Mutating a minibinder against rifampin ADP-ribosyl transferase

The target was rifampin ADP-ribosyl transferase from Actinomycetes.

Target sequence: MADTPERFREHESGAYFHGTRADLRVGDFLTPGHRSNYRREHISNYVYVTKVLDGAVLAAEMAVGDGRPRVYIVEPQDDVHDDPNVTDKKFPGNPTRSYRSARPVRVVGEMTDWVGHSPEYLRQFRAGLEALRQRGEAVLYD

Starting minibinder: MDDLESAFFLLFSLMSEVREIGHHMPKSSEDRRRLRRLARKALRRFKALVSADPAERDAYEEEFYRELSELAEAIREFEERVRRR

Here is the predicted structure of the unmutated complex.
Amino acid sequence: MADTPERFREHESGAYFHGTRADLRVGDFLTPGHRSNYRREHISNYVYVTKVLDGAVLAAEMAVGDGRPRVYIVEPQDDVHDDPNVTDKKFPGNPTRSYRSARPVRVVGEMTDWVGHSPEYLRQFRAGLEALRQRGEAVLYD
Amino acid sequence: MDDLESAFFLLFSLMSEVREIGHHMPKSSEDRRRLRRLARKALRRFKALVSADPAERDAYEEEFYRELSELAEAIREFEERVRRR
């Protein structure tokens, strides 16, 4: 029979994950207008959600603010849309399975059975992103 | 340049998927070993790319995209096998 981990199959139930440092409860709504998880100087017009648990974990670990990383299980009120930053770019489709909602999404649970990333892993992610942004800034000044 | 930043996020998202798959599979699994090998290869290429001189960047980018595509396809094929059983 299948070797697929239980966590892997949870994505297929229609649930979405959202990583944050906010302390929320079942029934709470995540609303657009929170600070971006990756750029603290930006206010996002969307709530970002993903089908990939470990991606939501990384987002929570990278989020600005106080508090521990948390991963919530959320249900959007309306259709979500593909995240245009990672959809139909070099690869067709939405391979990261990342989405965004212009409307609040409802917290329906919390995923606590997850393993965080090592400090070294997080440093690699931060360093890689910074290196690319510096290259992009140089190109933009041309 | 937008494409390279998107590929960076794709790399780490695919590595997240490999990590999640591998966390619950035996170390003897051939699928686990292959996915981990492809993920490490793509990550090594990315590190070489960000360290490359400007004159070599296009070649390193092409190899990075190829290795990312190989990883993405391997994950997709694995997921399809799981669903078809």

All structures here were generated by a model, and the effects on binding were predicted from them rather than measured.

The first candidate combined E17Q and E20Q in the binder's first helix. Glu17 had rested on the target's Val52 and formed a salt bridge with its Arg97, while Glu20 only grazed the region around target Asp54. The pair was predicted to improve binding and became the working design. Gln17 traded the salt bridge for a hydrogen bond to the backbone of target Pro95, and Gln20 hydrogen-bonded to the target backbone at Leu53 and Asp54. Unlike a carboxylate, an amide can donate hydrogen bonds and is not repelled by aspartate, which may explain the shared gain.

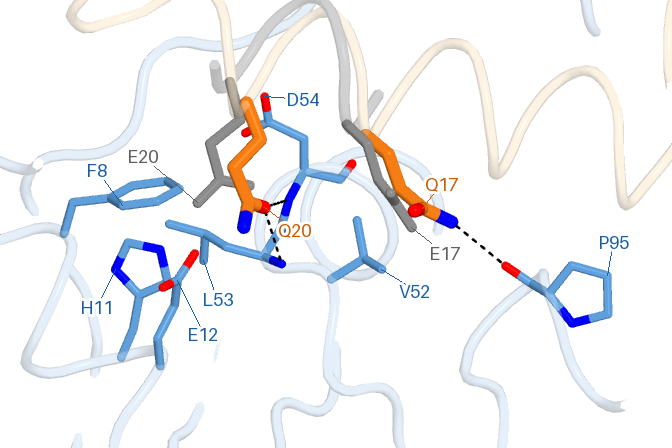
E17Q and E20Q, with old side chains gray, new ones orange, and target residues including Val52, Asp54 and Pro95 blue. Here and below, any dashes link polar atoms that lie close in one sampled model; only those that persist from model to model count as bonds in the text.

Next came F12I and S16L. Phe12 had packed against the target's Tyr121, Gln124 and Phe125, and Ser16 against its Asp54. This candidate scored far below the working design. Both new residues reached target Leu58, but Ile12 lost Tyr121 and Gln124, and Leu16 put a greasy group beside the charged Asp54. Either change could have been responsible.

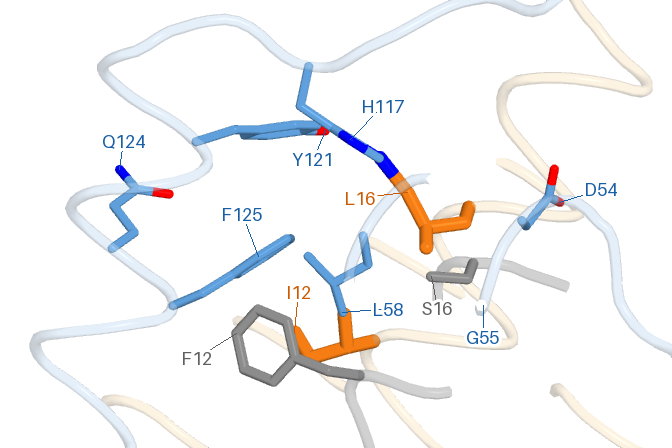
F12I and S16L near target Asp54, Leu58, Tyr121 and Phe125.

F46L altered a second-helix residue that lay on the target's Gly128 and Leu132. It was a much poorer predicted binder, and the model could not place it reliably. Glycine leaves a flat patch on a helix, and a broad ring may cover that patch, or brace the binder's own fold, better than leucine can.

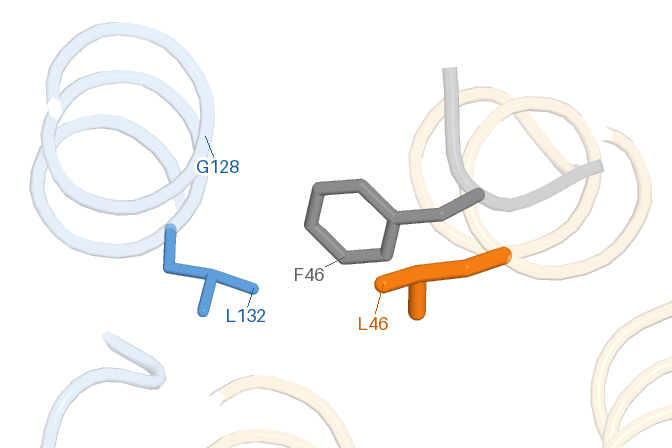
F46L beside target Gly128 and Leu132.

S6E, K47R, L68M and R85M were tried together. On the target, Ser6 had touched Val86 and Lys89, Lys47 had touched Gln124, Leu68 had touched Phe91, and Arg85 had paired with Asp3. Predicted binding hardly changed, so the set was left behind. Glu6 and Met68 retained the Lys89 and Phe91 contacts, Arg47 only brushed the target, and Met85 had no stable partner. Small gains and losses may have cancelled.

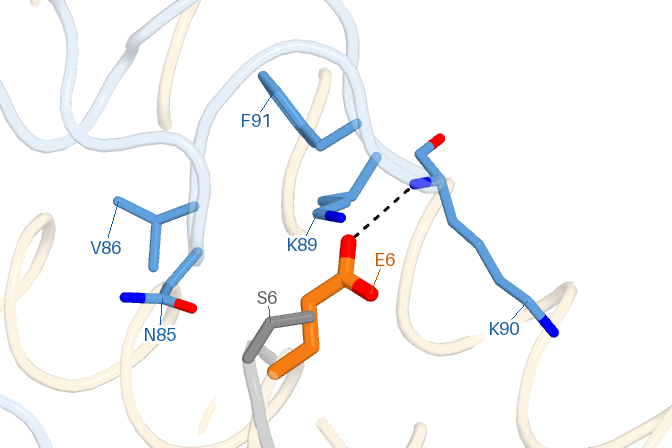
S6E near target Val86 and Lys89.

F8Y added a hydroxyl to a binder ring nestled among the target's Phe125, Gly128, Leu129 and Leu132. The candidate underperformed in silico. Tyr8 kept those neighbors and even hydrogen-bonded to the target backbone at Gln124 and Phe125, but contacts elsewhere, including both with target Thr96, disappeared. Accommodating a polar group in this hydrophobic site probably cost more than the new bonds repaid.

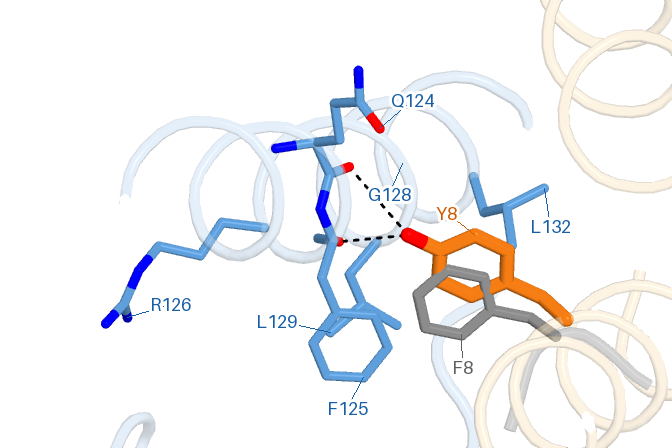
F8Y among target Phe125, Gly128, Leu129 and Leu132.

R85Y replaced the binder's terminal arginine, the partner of target Asp3. It scored about level with the working design. Tyr85 found no lasting contact, suggesting that this salt bridge between two chain ends had contributed little.

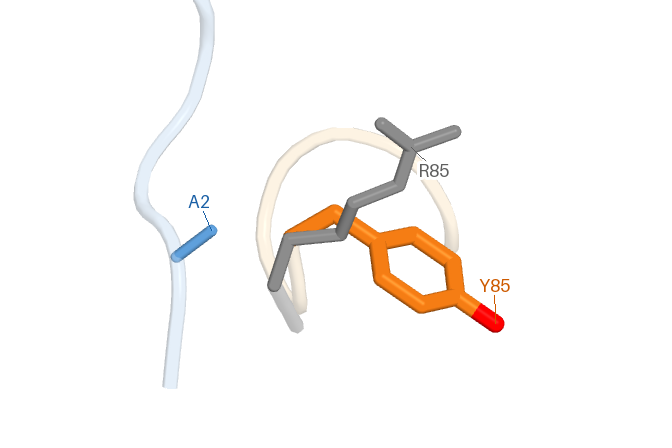
R85Y near target Ala2, with the old binder laid onto the new pose.

With S6H, a ring replaced the serine beside target Val86 and Lys89. It was neither a better nor a poorer predicted binder. Like glutamate before it, histidine packed only on Lys89 and apparently offered nothing extra.

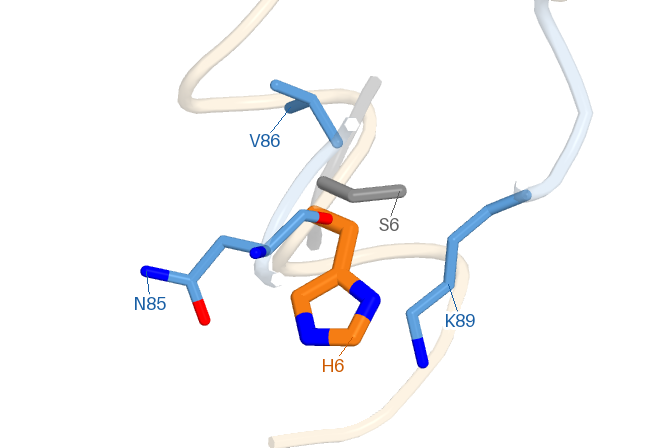
S6H beside target Asn85, Val86 and Lys89.

Another candidate paired R19F with F46H. Arg19 had made a salt bridge to target Asp54 and hydrogen bonds to His117 and the backbone of Val115 and Gly116; Phe46 had covered target Gly128 and Leu132. The mutations were predicted to impair binding severely, and no trustworthy complex emerged. Phenylalanine cannot supply arginine's polar bonds, but since changing Phe46 alone had already been so costly, the share due to R19F was unknown.

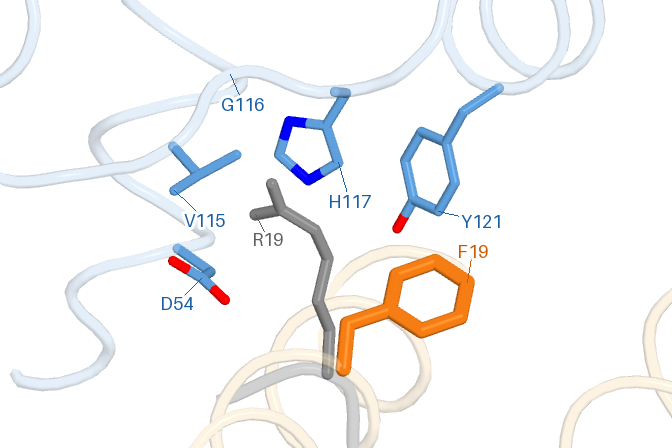
R19F near target Asp54, Val115, Gly116 and His117, with the variant laid onto the earlier design's pose.

L10Y enlarged a binder residue lying against the target's Phe91, Pro95 and Thr96. The candidate roughly matched the working design in silico. Tyr10 touched the same residues, so this loop surface seemed to accept a ring without rewarding it.

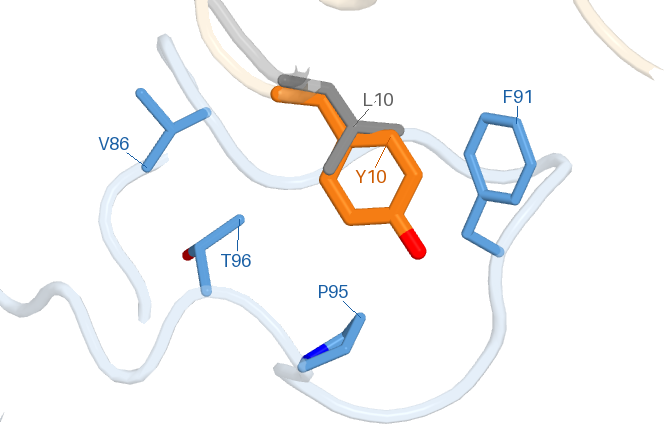
L10Y against target Phe91, Pro95 and Thr96.

One helical turn along, L14F replaced a leucine that scarcely reached target Pro95. Predicted binding stayed about the same, and the mutation was not kept. Phe14 packed on target Phe91 and Pro95, but binder Tyr65 lost Phe91 and binder Ser13 lost its hydrogen bond to target Thr96, perhaps offsetting the gain.

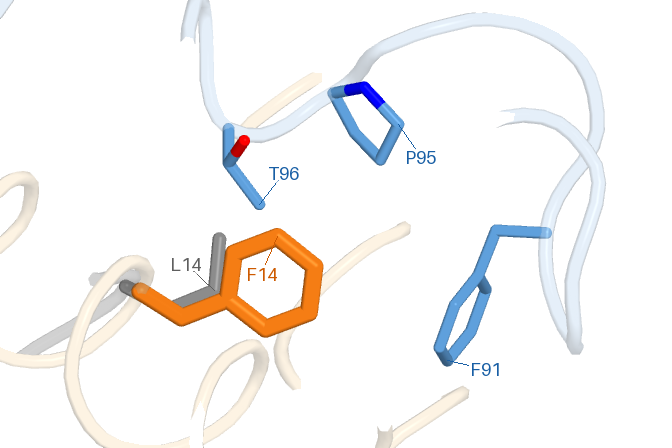
L14F near target Phe91, Pro95 and Thr96.

S16R and E79S changed the serine against target Asp54 and a third-helix glutamate that paired with target Arg97. This candidate underperformed badly in silico and had no dependable binding pose. An arginine beside an aspartate sounds attractive, but position 16 may have lacked room for it. The removal of the Glu79 salt bridge could also have mattered.

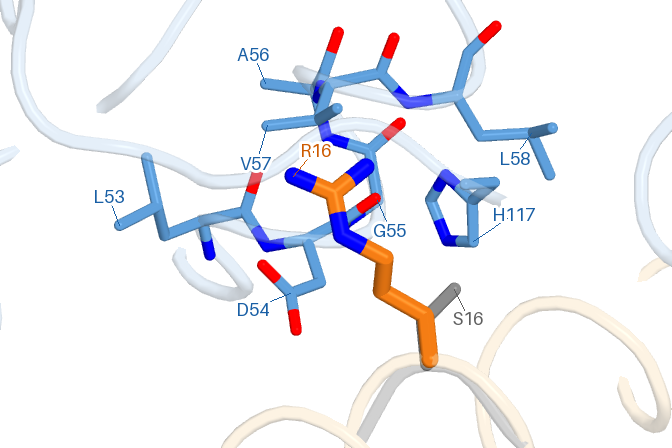
S16R near target Asp54, Leu58 and His117, with the variant laid onto the earlier design's pose.

H24L swapped out a histidine that rested on the target's Pro5 and Arg7. The result scored on a par with the working design. Leu24 made no persistent contact, so the histidine's packing had probably been dispensable.

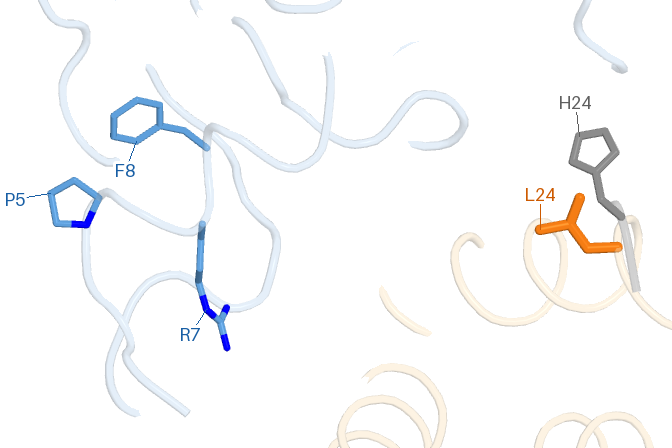
H24L near target Pro5, Arg7 and Phe8.

In the third helix, L68F replaced a leucine touching target Phe91. It was predicted to leave binding essentially unchanged. Phe68 also reached target Pro95, while binder Leu10 lost target Phe91 and Thr96, which looked more like a redistribution of packing than an addition.

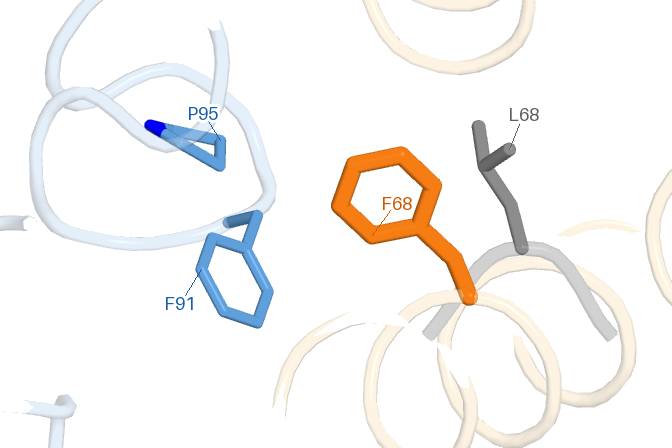
L68F beside target Phe91 and Pro95.

S6R returned to the serine next to target Val86 and Lys89. The candidate outperformed the working design in silico and took its place. Arg6 packed on target Asn85, and a few contacts elsewhere vanished. These changes did not explain the improvement, though arginine's length or charge might have suited this aspartate-bearing loop better than glutamate or histidine had.

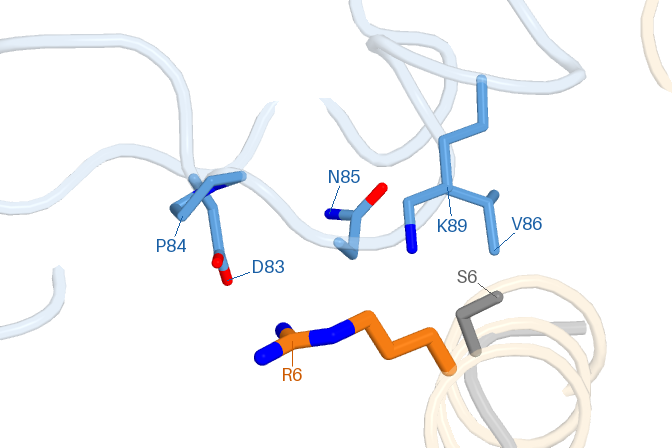
S6R near target Asp83, Asn85, Val86 and Lys89.

D3N, F9L, S16P and F46I arrived together. On the target, binder Asp3 had skimmed Lys90, Phe9 had packed on Tyr38 and Phe125, Ser16 on Asp54, and Phe46 on Gly128 and Leu132. This was a far poorer predicted binder, for which the model found no convincing arrangement. Proline tends to break a helix, and two interface rings were removed as well, so there were several plausible causes.

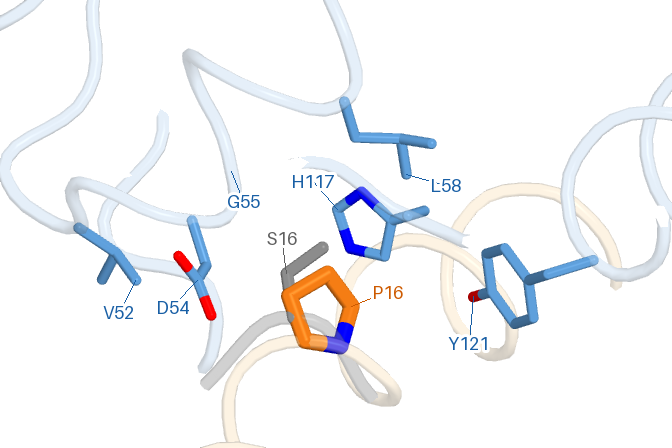
S16P near target Asp54, Leu58 and His117.

The next candidate carried E5T, L14F, H24Y and R85Q. Glu5 had packed on target Leu132 and Leu14 had grazed target Pro95, while His24 and Arg85 by now had no steady partners. It scored above the working design, and all four mutations were carried forward. The binder shifted: Thr5 hydrogen-bonded to the backbone of target Glu137 and touched Ala138, Phe14 packed on target Phe91, Pro95 and Thr96, and Tyr24 met target Pro5 and Phe8. Gln85 stayed unengaged, while binder Arg6 gained a salt bridge to target Asp88. Because L14F alone had been neutral earlier, the gain may have come from the other mutations or from the combination.

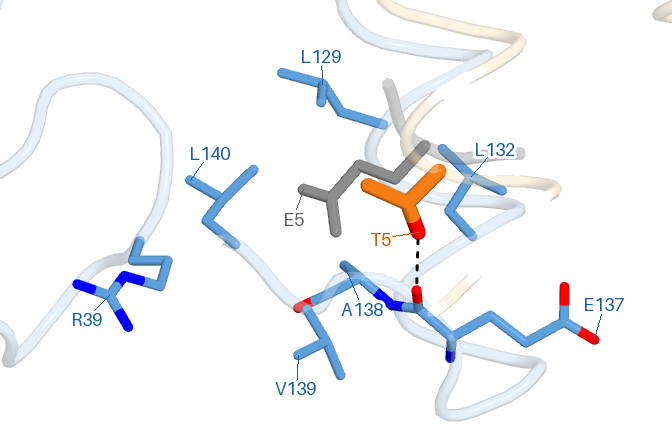
E5T near target Leu132, Glu137 and Ala138.

L10T and E79R replaced a leucine packed on target Val86 and Phe91 and a glutamate now only marginally touching target Arg97. The candidate performed about equally in silico and was not adopted. Thr10 hydrogen-bonded to the backbone of target Val86, and Arg79 paired with target Glu12. However, Arg79 also sat near the like-charged Arg97, and binder Arg6 lost its salt bridge, so the effects may have balanced.

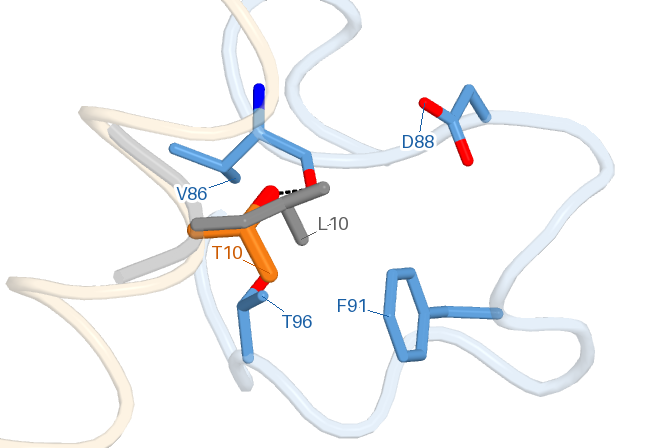
L10T near target Val86, Phe91 and Thr96.

F8L, S16W, R19H and Y24F formed another candidate. Binder Phe8 had occupied the patch around target Phe125 and Leu132, Ser16 had touched target Asp54, Arg19 had bonded to Asp54 and the His117 loop, and Tyr24 had rested on target Pro5 and Phe8. Together they were predicted to impair binding greatly. In a shifted pose, Leu8 kept the old neighbors and Trp16 contacted target Phe8, Asp54, His117 and Tyr121, but His19 held nothing steadily and Phe24 barely reached the target. Added bulk at position 16 and the loss of the arginine's network were likely contributors, though neither was isolated.

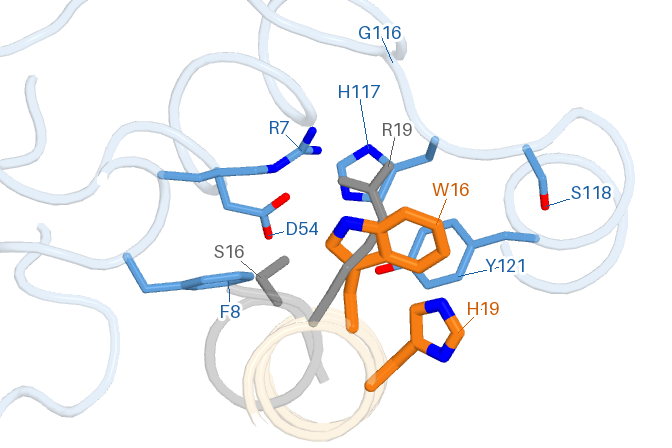
S16W and R19H near target Asp54, Gly116, His117 and Tyr121.

The best design overall carried E5T, S6R, L14F, E17Q, Q20 from E20Q, H24Y and R85Q. It scored far above the starting minibinder, and its interface was predicted with confidence.

Final sequence: MDDLTRAFFLLFSFMSQVRQIGHYMPKSSEDRRRLRRLARKALRRFKALVSADPAERDAYEEEFYRELSELAEAIREFEERVRRQ

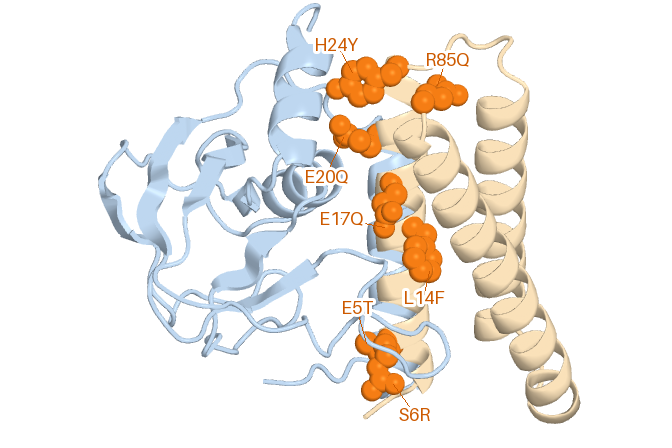
The final complex, with the target pale blue, the binder pale orange, and side chains that differ from the start as orange spheres.

The predictions favored a binder whose first helix carried most of the interface, with phenylalanine at binder positions 8 and 46 against the target helix spanning Phe125 to Leu132. The evidence there was the most direct, since tyrosine at 8 and leucine at 46 each scored worse alone. They also favored keeping binder Phe9 and Phe12 as hydrophobic packing, a small Ser16 beside target Asp54, and Arg19 bonded to Asp54 and the His117 loop, although these were only changed in combinations.

Predicted gains came from arginine at binder position 6, from glutamines replacing the glutamates at 17 and 20, and from the set containing Thr5, Phe14 and Tyr24. Binder positions 10, 68 and 85 tolerated varied side chains, and extra bulk against target Phe91 brought no benefit by itself. The changes to avoid were a hydroxyl on the ring at 8, any of the tested replacements for Phe46 and, less certainly, a large residue or proline at 16 or the loss of Arg19.